Scientist: The target is acetolactate synthase: MIALTVRIDTLDALNVRLALHRALGDRIGVYLLSVDHAHAQSTLELQCERGELDAMMAAIMRGLPCAEFGPARPAAAITER

The starting antibody Fv is: VH: QVQLQESGPGLVKPSETLSLTCTVSGFTDDFYKWHWVRQAPGKGLEWLGVIAHHGVAMYNTPFTSRLTISVDTSKNQFSLKLSSVTAADTAVYYCARQRSGAFDHWGQGTLVTVSS VL: EIVLTQSPDFQSVTPKEKVTITCRASQSVGSKLHWYQQKPDQSPKLLIKHASTLQSGIPSRFSGSGSGTDFTLTINSLEAEDAATYYCQQSASALTTFGQGTKLEIK

The two are predicted to dock like this:
């Protein structure tokens, strides 16, 4: 599993699950991390299978053009201790 | 304060590859997306493509076969290569930062002339 | 492709007058439309983001309005330094586009 941090316009956050579901199906986890009220942006954590990271990012760039990508990290490596 | 600076050869021969680098300095984070935009003399702005810090890129439709955008995070640089150039590719080339869809910072631009 | 059509292409204006520039999108862009000023031999400068939000450091005589397909940039009391070309840009599509530009000159 890979966890990717994404920053988006807060108004778009309501449609993130729908955009990702249409592009990649039901196996994408979406978690709200924080809201920046001054810039009207939300930071989300998205979780996908390790081999699907590039496809997920391309789908987001196509469906949510204002999205900004932060760090990606192994999620399974954190839980296997 | 974010600053962007384009660099590369100002003259390129037809059929060769145009190659430019944008150096990013000042405060930034890894969330921003980086764009290339060009402007032919006396003409309007034309968007070329975008790259995210992770290295995923997207290109404007006319350029998908000729354009490559790449990033070197260790140097805070991203680059443009445009192959098989003609006189129609003569333009000022800008790099730009996107936040929330808007280009809030631009480089100074560099003129590239395609001529024999 | 979302086409942005600006009007007018060119306008010669008198200082202190109110100037209105329009941008029409071929399909709805919501509020994801932005305005830029470009002076001769300079890079574009962001003026207005998201249709109506004034960028930090931009004089308050600039304002923007509209949503969907019809957008307006207004300069309430034109200054000589406002002579420039103005562009709209949409970010609703993955393929971002610019309008063709509106050139303002001072009489």
């Amino acid at each position: 599993m890979i966890a990717l941090t994404v920053r988006i316009d807060t108004l778009d956050a309501l449609n993130v699950r729908l955009a990702l579901h249409r592009a990649l199906g039901d196996r994408i986890g979406v978690y709200l991390l924080s809201v920046d009220h001054a810039h009207a942006q939300s930071t989300l954590e998205l979780q996908c299978e390790r081999g699907e990271l590039d496809a997920m990012m391309a789908a987001i760039m196509r469906g949510l053009p204002c999205a900004e990508f932060g760090p990606a990290r192994p999620a399974a490596a954190i839980t296997e201790r | 304060q974010v600053q962007l600076q384009e660099s590369g050869p100002g003259l390129v021969k037809p059929s060769e590859t145009l190659s430019l680098t944008c150096t990013v300095s000042g405060f930034t984070d890894d969330f921003y997306k980086w764009h290339w935009v060009r402007q032919a003399p006396g003409k309007g702005l034309e968007w070329l493509g975008v790259i995210a810090h992770h290295g995923v890129a997207m290109y404007n439709t006319p350029f998908t076969s000729r354009l490559t955008i790449s990033v070197d995070t260790s140097k805070n640089q991203f680059s443009l290569k445009l192959s098989s150039v003609t006189a129609a590719d003569t333009a000022v080339y800008y790099c730009a930062r996107q936040r929330s869809g808007a280009f809030d910072h631009w480089g100074q631009g560099t003129l590239v002339t395609v001529s024999s | 492709e979302i086409v942005l059509t600006q009007s007018p292409d060119f306008q010669s204006v008198t200082p202190k007058e109110k100037v209105t520039i329009t941008c029409r999108a071929s399909q709805s862009v919501g509020s994801k439309l932005h305005w830029y000023q470009q002076k001769p031999d300079q890079s574009p400068k962001l003026l207005i983001k998201h249709a109506s939000t004034l960028q930090s450091g931009i004089p308050s005589r600039f304002s923007g309005s509209g949503s969907g397909t019809d957008f307006t940039l207004t300069i309430n009391s034109l200054e000589a330094e406002d002579a420039a070309t103005y562009y709209c840009q949409q970010s609703a599509s993955a393929l971002t586009t610019f309008g063709q530009g509106t050139k303002l000159e001072i009489k």

All structures and binding outcomes here are computed, not measured.

The first variant combines H:p.Asp29Gln and H:p.Val56Trp, numbering each chain sequentially, with H: for heavy, L: for light and target residues unprefixed. H:Asp29 in CDR-H1 forms a salt bridge with Arg7; H:Val56 in CDR-H2 touches the helical Met57, Ala58 and Met61. Good idea or bad for binding?

Colleague: Bad; predicted binding drops. Glutamine makes no lasting contact, tryptophan keeps only Met61, and H:Phe31 loses Val6, Glu68 and Phe69. Either lost charge or added bulk could be responsible.

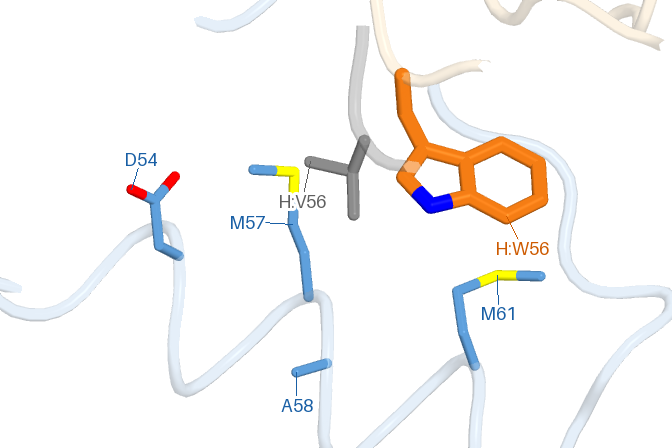
H:p.Val56Trp, with the old side chain gray, the new one orange, and target residues Asp54, Met57, Ala58 and Met61 blue. These views use one predicted model apiece and draw its polar contacts as dashes; only those that persist from model to model count as bonds in the text.

Scientist: H:Tyr32 grazes Arg7, and L:Lys32 in CDR-L1 pairs with Asp12. Is binding better with H:p.Tyr32Glu and L:p.Lys32Tyr?

Colleague: No, it is predicted to be worse. The complex has no reliable modelled arrangement, so contacts cannot explain why.

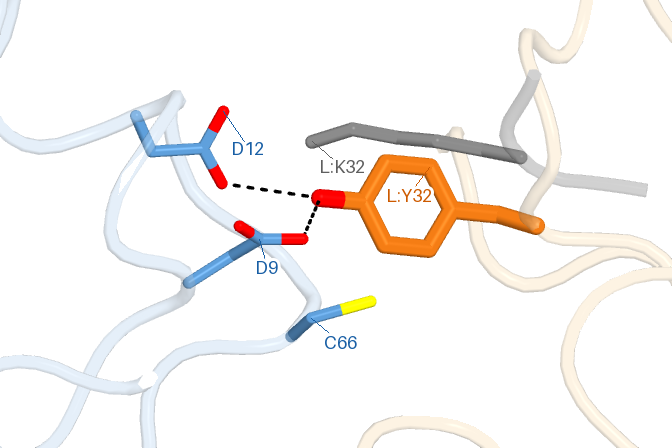
L:p.Lys32Tyr with Asp9, Asp12 and Cys66.

Scientist: H:Arg99 in CDR-H3 touches His39 and hydrogen-bonds to Gln41, near the similarly charged Arg7. L:Ser91 brushes Pro65 and Cys66. Say whether H:p.Arg99Thr with L:p.Ser91Thr raises binding.

Colleague: It doesn't; computed binding is flat, so the parent stays. L:Thr91 behaves like the serine, H:Thr99 only skims Glu68, and H:Ser100 loses its Asp9 hydrogen bond. Reduced repulsion may offset the lost contacts.

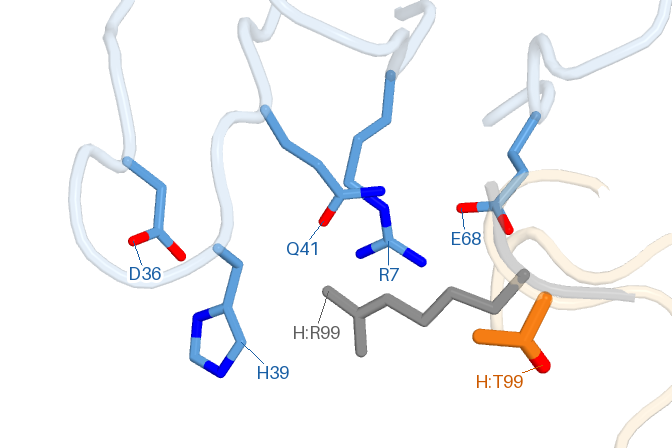
H:p.Arg99Thr with Arg7, His39, Gln41 and Glu68.

Scientist: H:Lys33 in CDR-H1 hydrogen-bonds to the backbone of Pro65 and Ala67. With H:p.Lys33Gln, would the antibody hold on more firmly?

Colleague: Yes, more firmly in the prediction, and this becomes the parent. Glutamine keeps the Ala67 bond and lies against Glu68 and Phe69, while H:Arg99 gains a salt bridge to Glu68. A neutral amide probably suits this spot because it bonds to backbone without burying a charge.

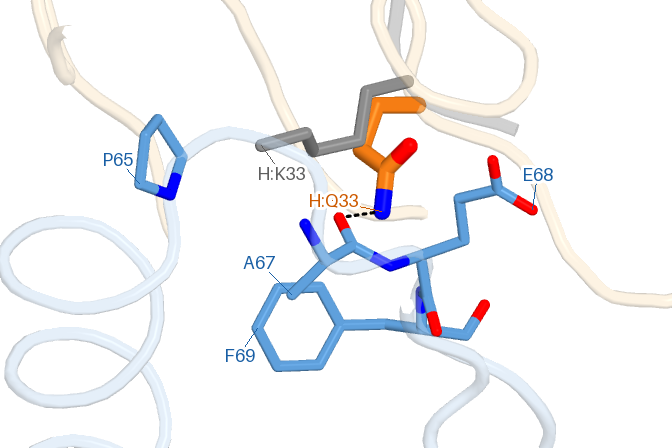
H:p.Lys33Gln with Pro65, Ala67, Glu68 and Phe69.

Scientist: H:Ala52 in CDR-H2 rests on Phe69. Is H:p.Ala52Ile a good idea or a bad one?

Colleague: Neither, really. Predicted binding holds steady, and alanine stays. Isoleucine adds Met61, but H:Gln33 loses Phe69 and H:Val56 loses Asp54, perhaps cancelling the gain.

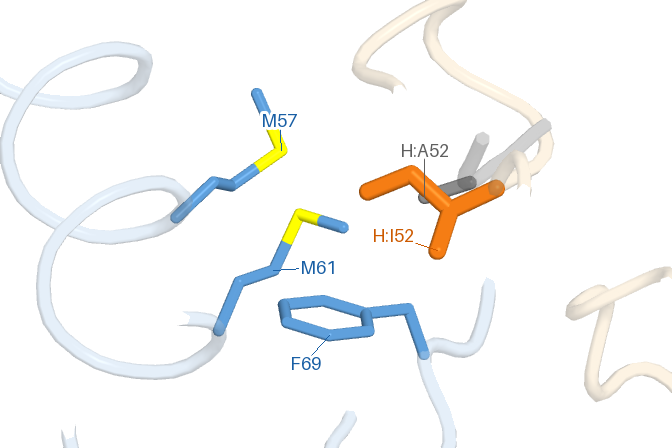
H:p.Ala52Ile with Met57, Met61 and Phe69.

Scientist: Nearby, H:His54 touches Met57, Pro71 and Ala72 and bonds to the Gly70 and Ala72 backbone. Does H:p.His54Tyr bind better?

Colleague: No, about the same as modelled, so it isn't kept. Tyrosine retains Met57 and Ala72, including the Ala72 bond, and H:Tyr32 gains a backbone bond to Phe69. One polar ring seems able to partly replace the other.

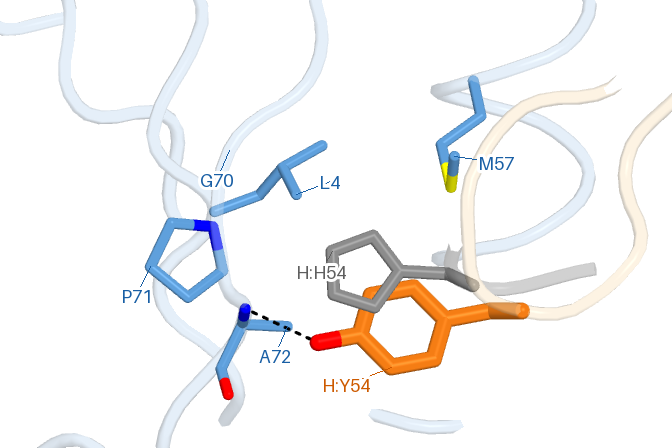
H:p.His54Tyr with Met57, Gly70, Pro71 and Ala72.

Scientist: H:Arg99 now contacts Arg7, His39, Gln41 and Glu68, while H:Gly101 hardly reaches Cys66. Tell me whether H:p.Arg99Ser with H:p.Gly101His raises binding.

Colleague: It doesn't; it lowers predicted binding. Histidine bonds to Asp9 and meets Cys66, but serine merely grazes Glu68, and H:His54 loses its Gly70 bond. Losing the Glu68 salt bridge or glycine's flexibility might outweigh the gains.

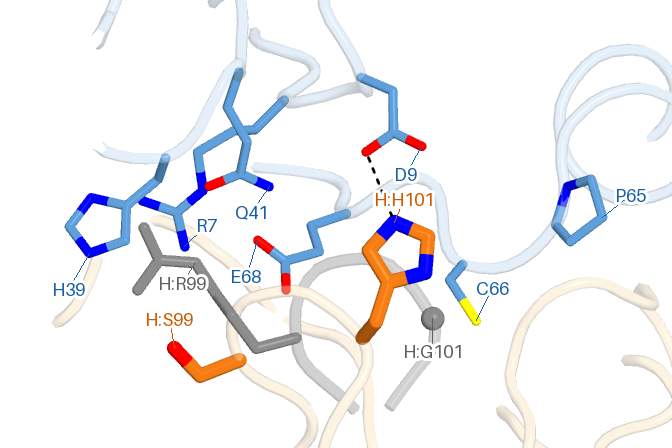
H:p.Arg99Ser and H:p.Gly101His with Arg7, Asp9, Cys66 and Glu68.

Scientist: H:Ala52 touches Phe69, and H:Val56 touches Asp54, Met57 and Met61. Would H:p.Ala52Asn with H:p.Val56Ile give a firmer hold?

Colleague: Yes, a firmer one is predicted, and both carry forward. Asparagine adds Met61, isoleucine adds Ala58, H:His54 reaches Leu4, and H:Arg99 pairs with Asp36. H:Tyr32 also bonds to the Phe69 backbone. Modest enlargement may improve the fit against the helix, though neither substitution can be credited alone.

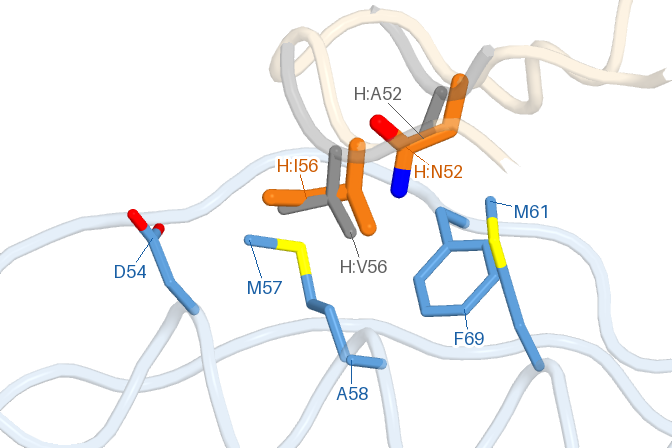
H:p.Ala52Asn and H:p.Val56Ile with Met57, Ala58, Met61 and Phe69.

Scientist: H:Met58 lies against Met61 and Arg62, and L:Lys32 pairs with Asp12. H:p.Met58Phe plus L:p.Lys32Tyr: good idea or bad?

Colleague: Bad; computed affinity falls. Phenylalanine adds Ala58, and tyrosine touches Cys66 and hydrogen-bonds to Asp9 and Asp12. However, the salt bridge goes, H:Asn52 loses Met61, and H:Tyr32 loses its Phe69 bond. The rings may displace their neighbours.

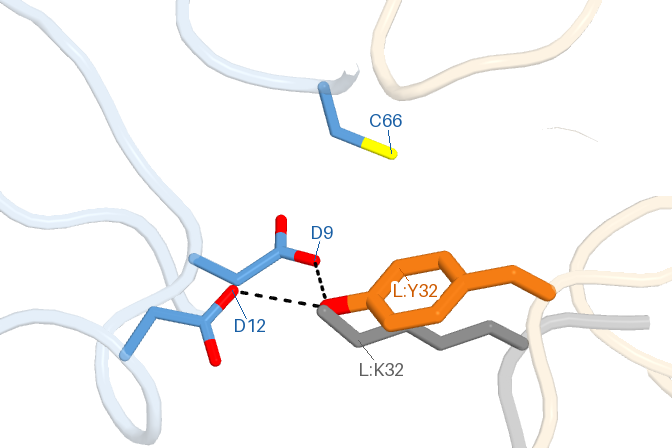
L:p.Lys32Tyr with Asp9, Asp12 and Cys66.

Scientist: L:Ala94 in CDR-L3 touches Arg62. Is binding better with L:p.Ala94Tyr plus L:p.Lys32Tyr, which again replaces Asp12's partner?

Colleague: No, worse by prediction. L:Tyr94 hydrogen-bonds to Arg62 and reaches Pro65, while L:Tyr32 bonds to Asp12 and meets Cys66. H:Asn52 loses Met61 and H:Arg99 loses its packing against Arg7, but the contacts give no clear cause.

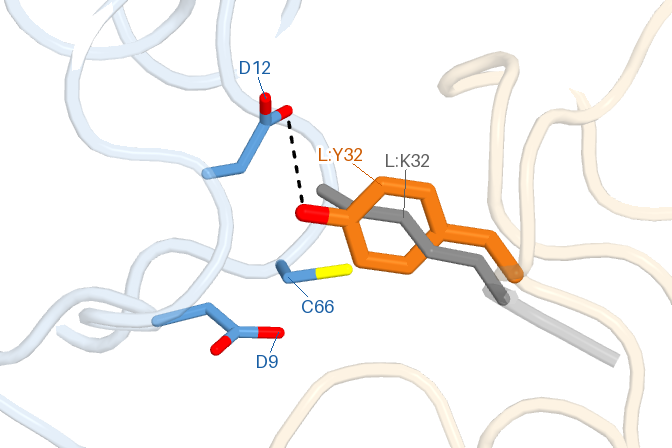
L:p.Lys32Tyr beside Asp9, Asp12 and Cys66.

Scientist: H:His54 contacts Leu4, Met57, Gly70, Pro71 and Ala72; L:Ala94 still touches Arg62. Say whether H:p.His54Tyr with L:p.Ala94Tyr raises binding.

Colleague: It doesn't; modelled binding weakens. H:Tyr54 bonds to the Gly70 and Ala72 backbone but gives up Leu4 and Pro71, while L:Tyr94 bonds to Arg62. H:Asn52 loses Met61, and H:Arg99 loses Asp36 and His39. The new bonds apparently fail to repay these scattered losses.

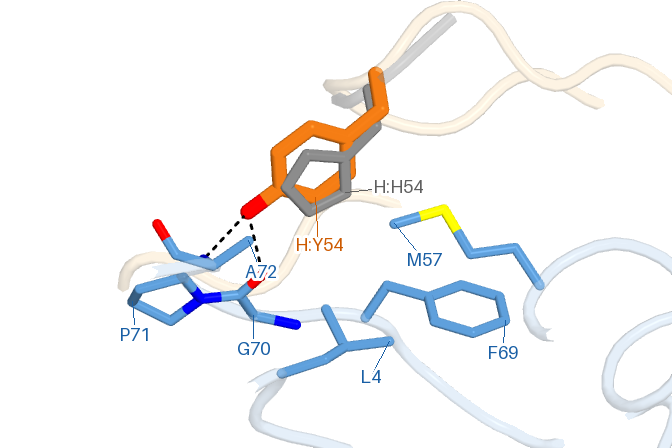
H:p.His54Tyr with Leu4, Met57, Gly70, Pro71 and Ala72.

Scientist: Would L:p.Lys32Tyr alone, replacing the lysine paired with Asp12, hold the target more firmly?

Colleague: No, the expected hold is about as firm as before, and lysine stays. A hydrogen bond to Asp12 and contact with Cys66 plausibly compensate for the salt bridge. That suggests the earlier losses with this substitution involve the accompanying changes.

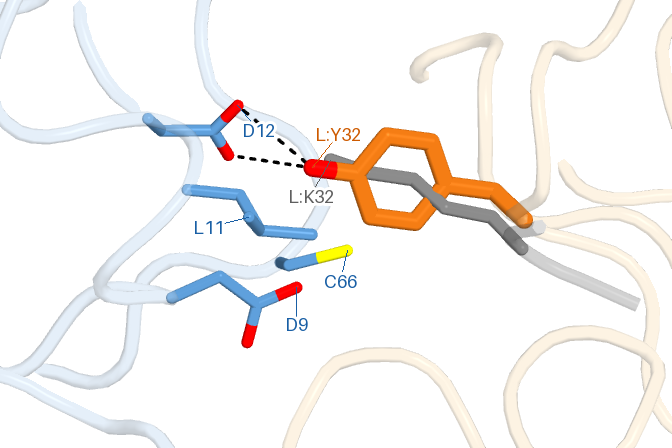
L:p.Lys32Tyr with Asp9, Leu11, Asp12 and Cys66.

Scientist: H:Asn52 touches Met61 and Phe69, and L:Ala94 touches Arg62. Is H:p.Asn52Val with L:p.Ala94Met a good idea or a bad one?

Colleague: A bad one; predicted binding drops. Valine keeps only Phe69, methionine trades Arg62 for Met61 and Pro65, and H:His54 loses Leu4, Gly70 and Pro71. CDR-H2 may sit less snugly.

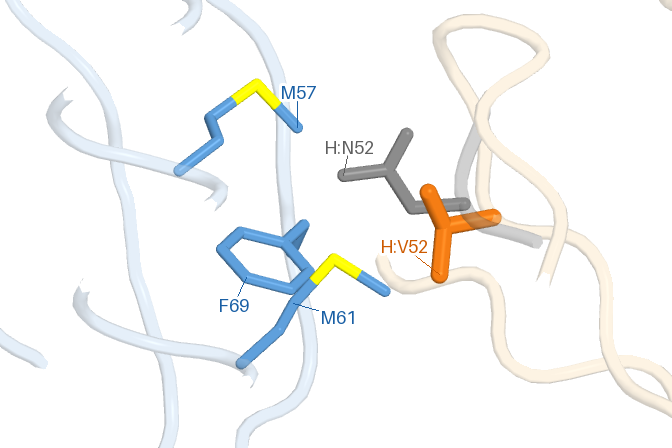
H:p.Asn52Val with Met57, Met61 and Phe69.

Scientist: H:Asp104 in CDR-H3 has no stable target contact, while L:Ala94 rests on Arg62. Does the antibody bind better with H:p.Asp104Ala and L:p.Ala94Tyr?

Colleague: Yes, better as computed, making this the parent. Tyrosine bonds to Arg62 and lies against it and Pro65. H:Ala104 makes no lasting contact, yet H:Gln98 gains bonds to the Pro65 and Cys66 backbone, and H:Phe31 reaches Thr43. Removing the aspartate may let CDR-H3 settle differently, but neither substitution appears alone.

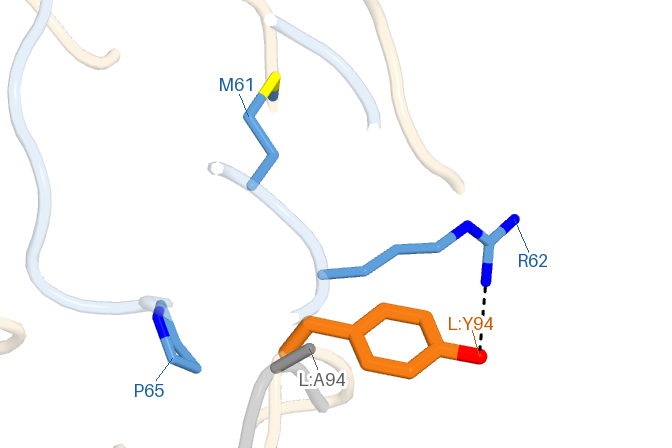
L:p.Ala94Tyr with Met61, Arg62 and Pro65.

Scientist: H:Val50 in CDR-H2 only brushes Met61. Tell me whether H:p.Val50Thr raises binding.

Colleague: It does in the prediction, and it joins the parent. Threonine still only brushes Met61; H:His53 gains Phe69 and Gly70, while H:Arg99 loses its Glu68 salt bridge. Swapping a methyl for a hydroxyl may act indirectly, through loop shape.

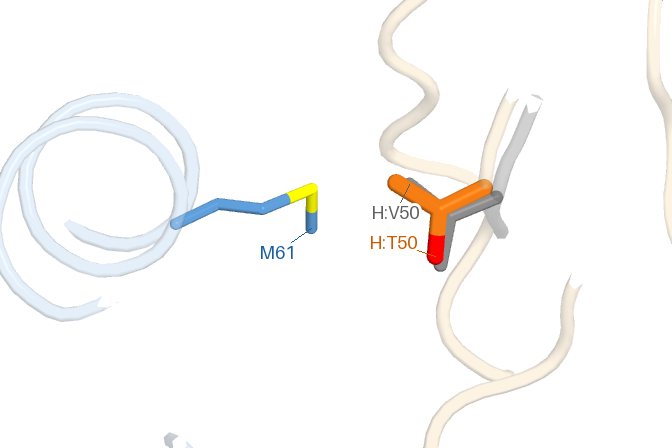
H:p.Val50Thr with Met61.

Scientist: H:Phe31 nestles among the strand residues Thr5, Val6, Arg7, Thr43, Glu68, Phe69 and Gly70. L:Lys32 now pairs with Asp9 and Asp12 and touches Cys66. Would H:p.Phe31Glu with L:p.Lys32Gly hold on more firmly?

Colleague: No, far less firmly, by prediction. Glutamate keeps only Phe69 and Gly70, and glycine has no dependable contact. H:Asp29, H:Asp30 and H:Tyr32 also lose Arg7, Pro71 and Phe69, respectively. The pair probably removes both an aromatic anchor and a charge match.

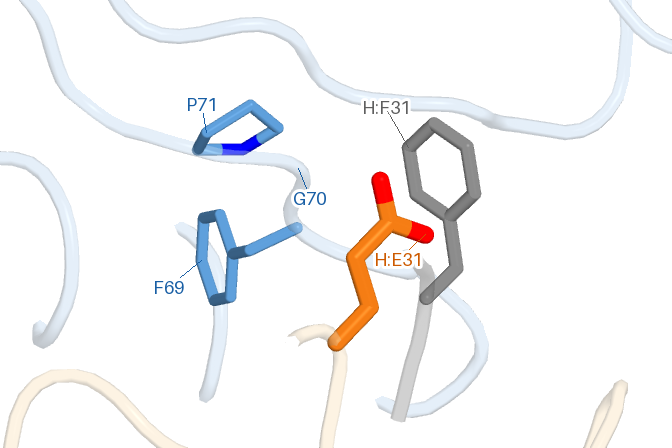
H:p.Phe31Glu with Phe69, Gly70 and Pro71, the parent overlaid on the variant's pose.

Scientist: H:His53 touches Phe69 and Gly70 and bonds to the Gly70 backbone. H:p.His53Met: good idea or bad?

Colleague: Neither; modelled binding holds steady, so histidine stays. Methionine only rests against Gly70, and H:Asn52 loses Met61, which suggests the lost contacts are dispensable here.

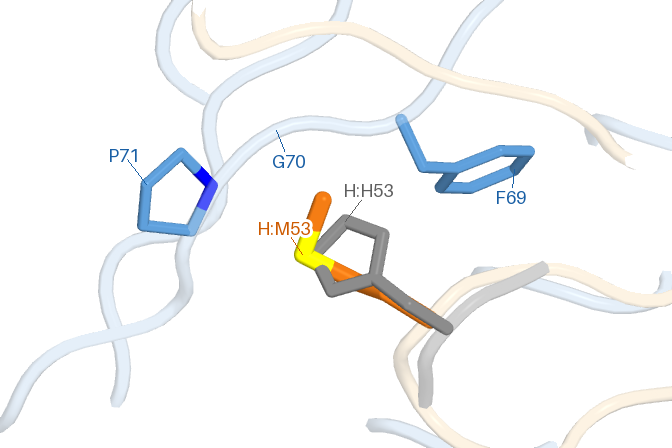
H:p.His53Met with Phe69, Gly70 and Pro71.

Scientist: Which design is best overall?

Colleague: The one carrying H:p.Lys33Gln, H:p.Val50Thr, H:p.Ala52Asn, H:p.Val56Ile, H:p.Asp104Ala and L:p.Ala94Tyr. It is predicted to bind far better than the start, with a confidently modelled interface: VH: QVQLQESGPGLVKPSETLSLTCTVSGFTDDFYQWHWVRQAPGKGLEWLGTINHHGIAMYNTPFTSRLTISVDTSKNQFSLKLSSVTAADTAVYYCARQRSGAFAHWGQGTLVTVSS VL: EIVLTQSPDFQSVTPKEKVTITCRASQSVGSKLHWYQQKPDQSPKLLIKHASTLQSGIPSRFSGSGSGTDFTLTINSLEAEDAATYYCQQSASYLTTFGQGTKLEIK

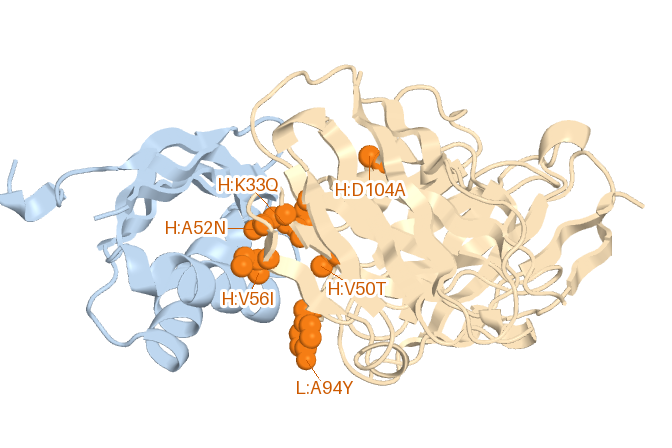
The whole final complex, with the target pale blue, the binder pale orange and side chains that differ from the start as orange spheres.

Scientist: What does this target want from a binder?

Colleague: The predictions favor an aromatic H:Phe31 against the strands, flanked by an acidic H:Asp29 for Arg7 and a neutral H:Gln33 by Phe69. Along the helix they favor moderately sized side chains: H:Asn52 and the hydrophobic H:Ile56 and H:Met58 around Met61. The target backbone from Pro65 to Gly70 takes hydrogen bonds from H:Tyr32, H:His53, H:His54, H:Gln98 and H:Ser100. Asp12 accepts either L:Lys32 or a hydrogen-bonding tyrosine.

Positions with little contact matter too: the small, polar H:Thr50 is favored, and L:Tyr94 on Arg62 comes out ahead only alongside H:Ala104. The predictions disfavor the combinations that strip out H:Phe31 or H:Asp29 or put large aromatics against the helix, and extra contacts at one position are a poor guide when its neighbours lose theirs.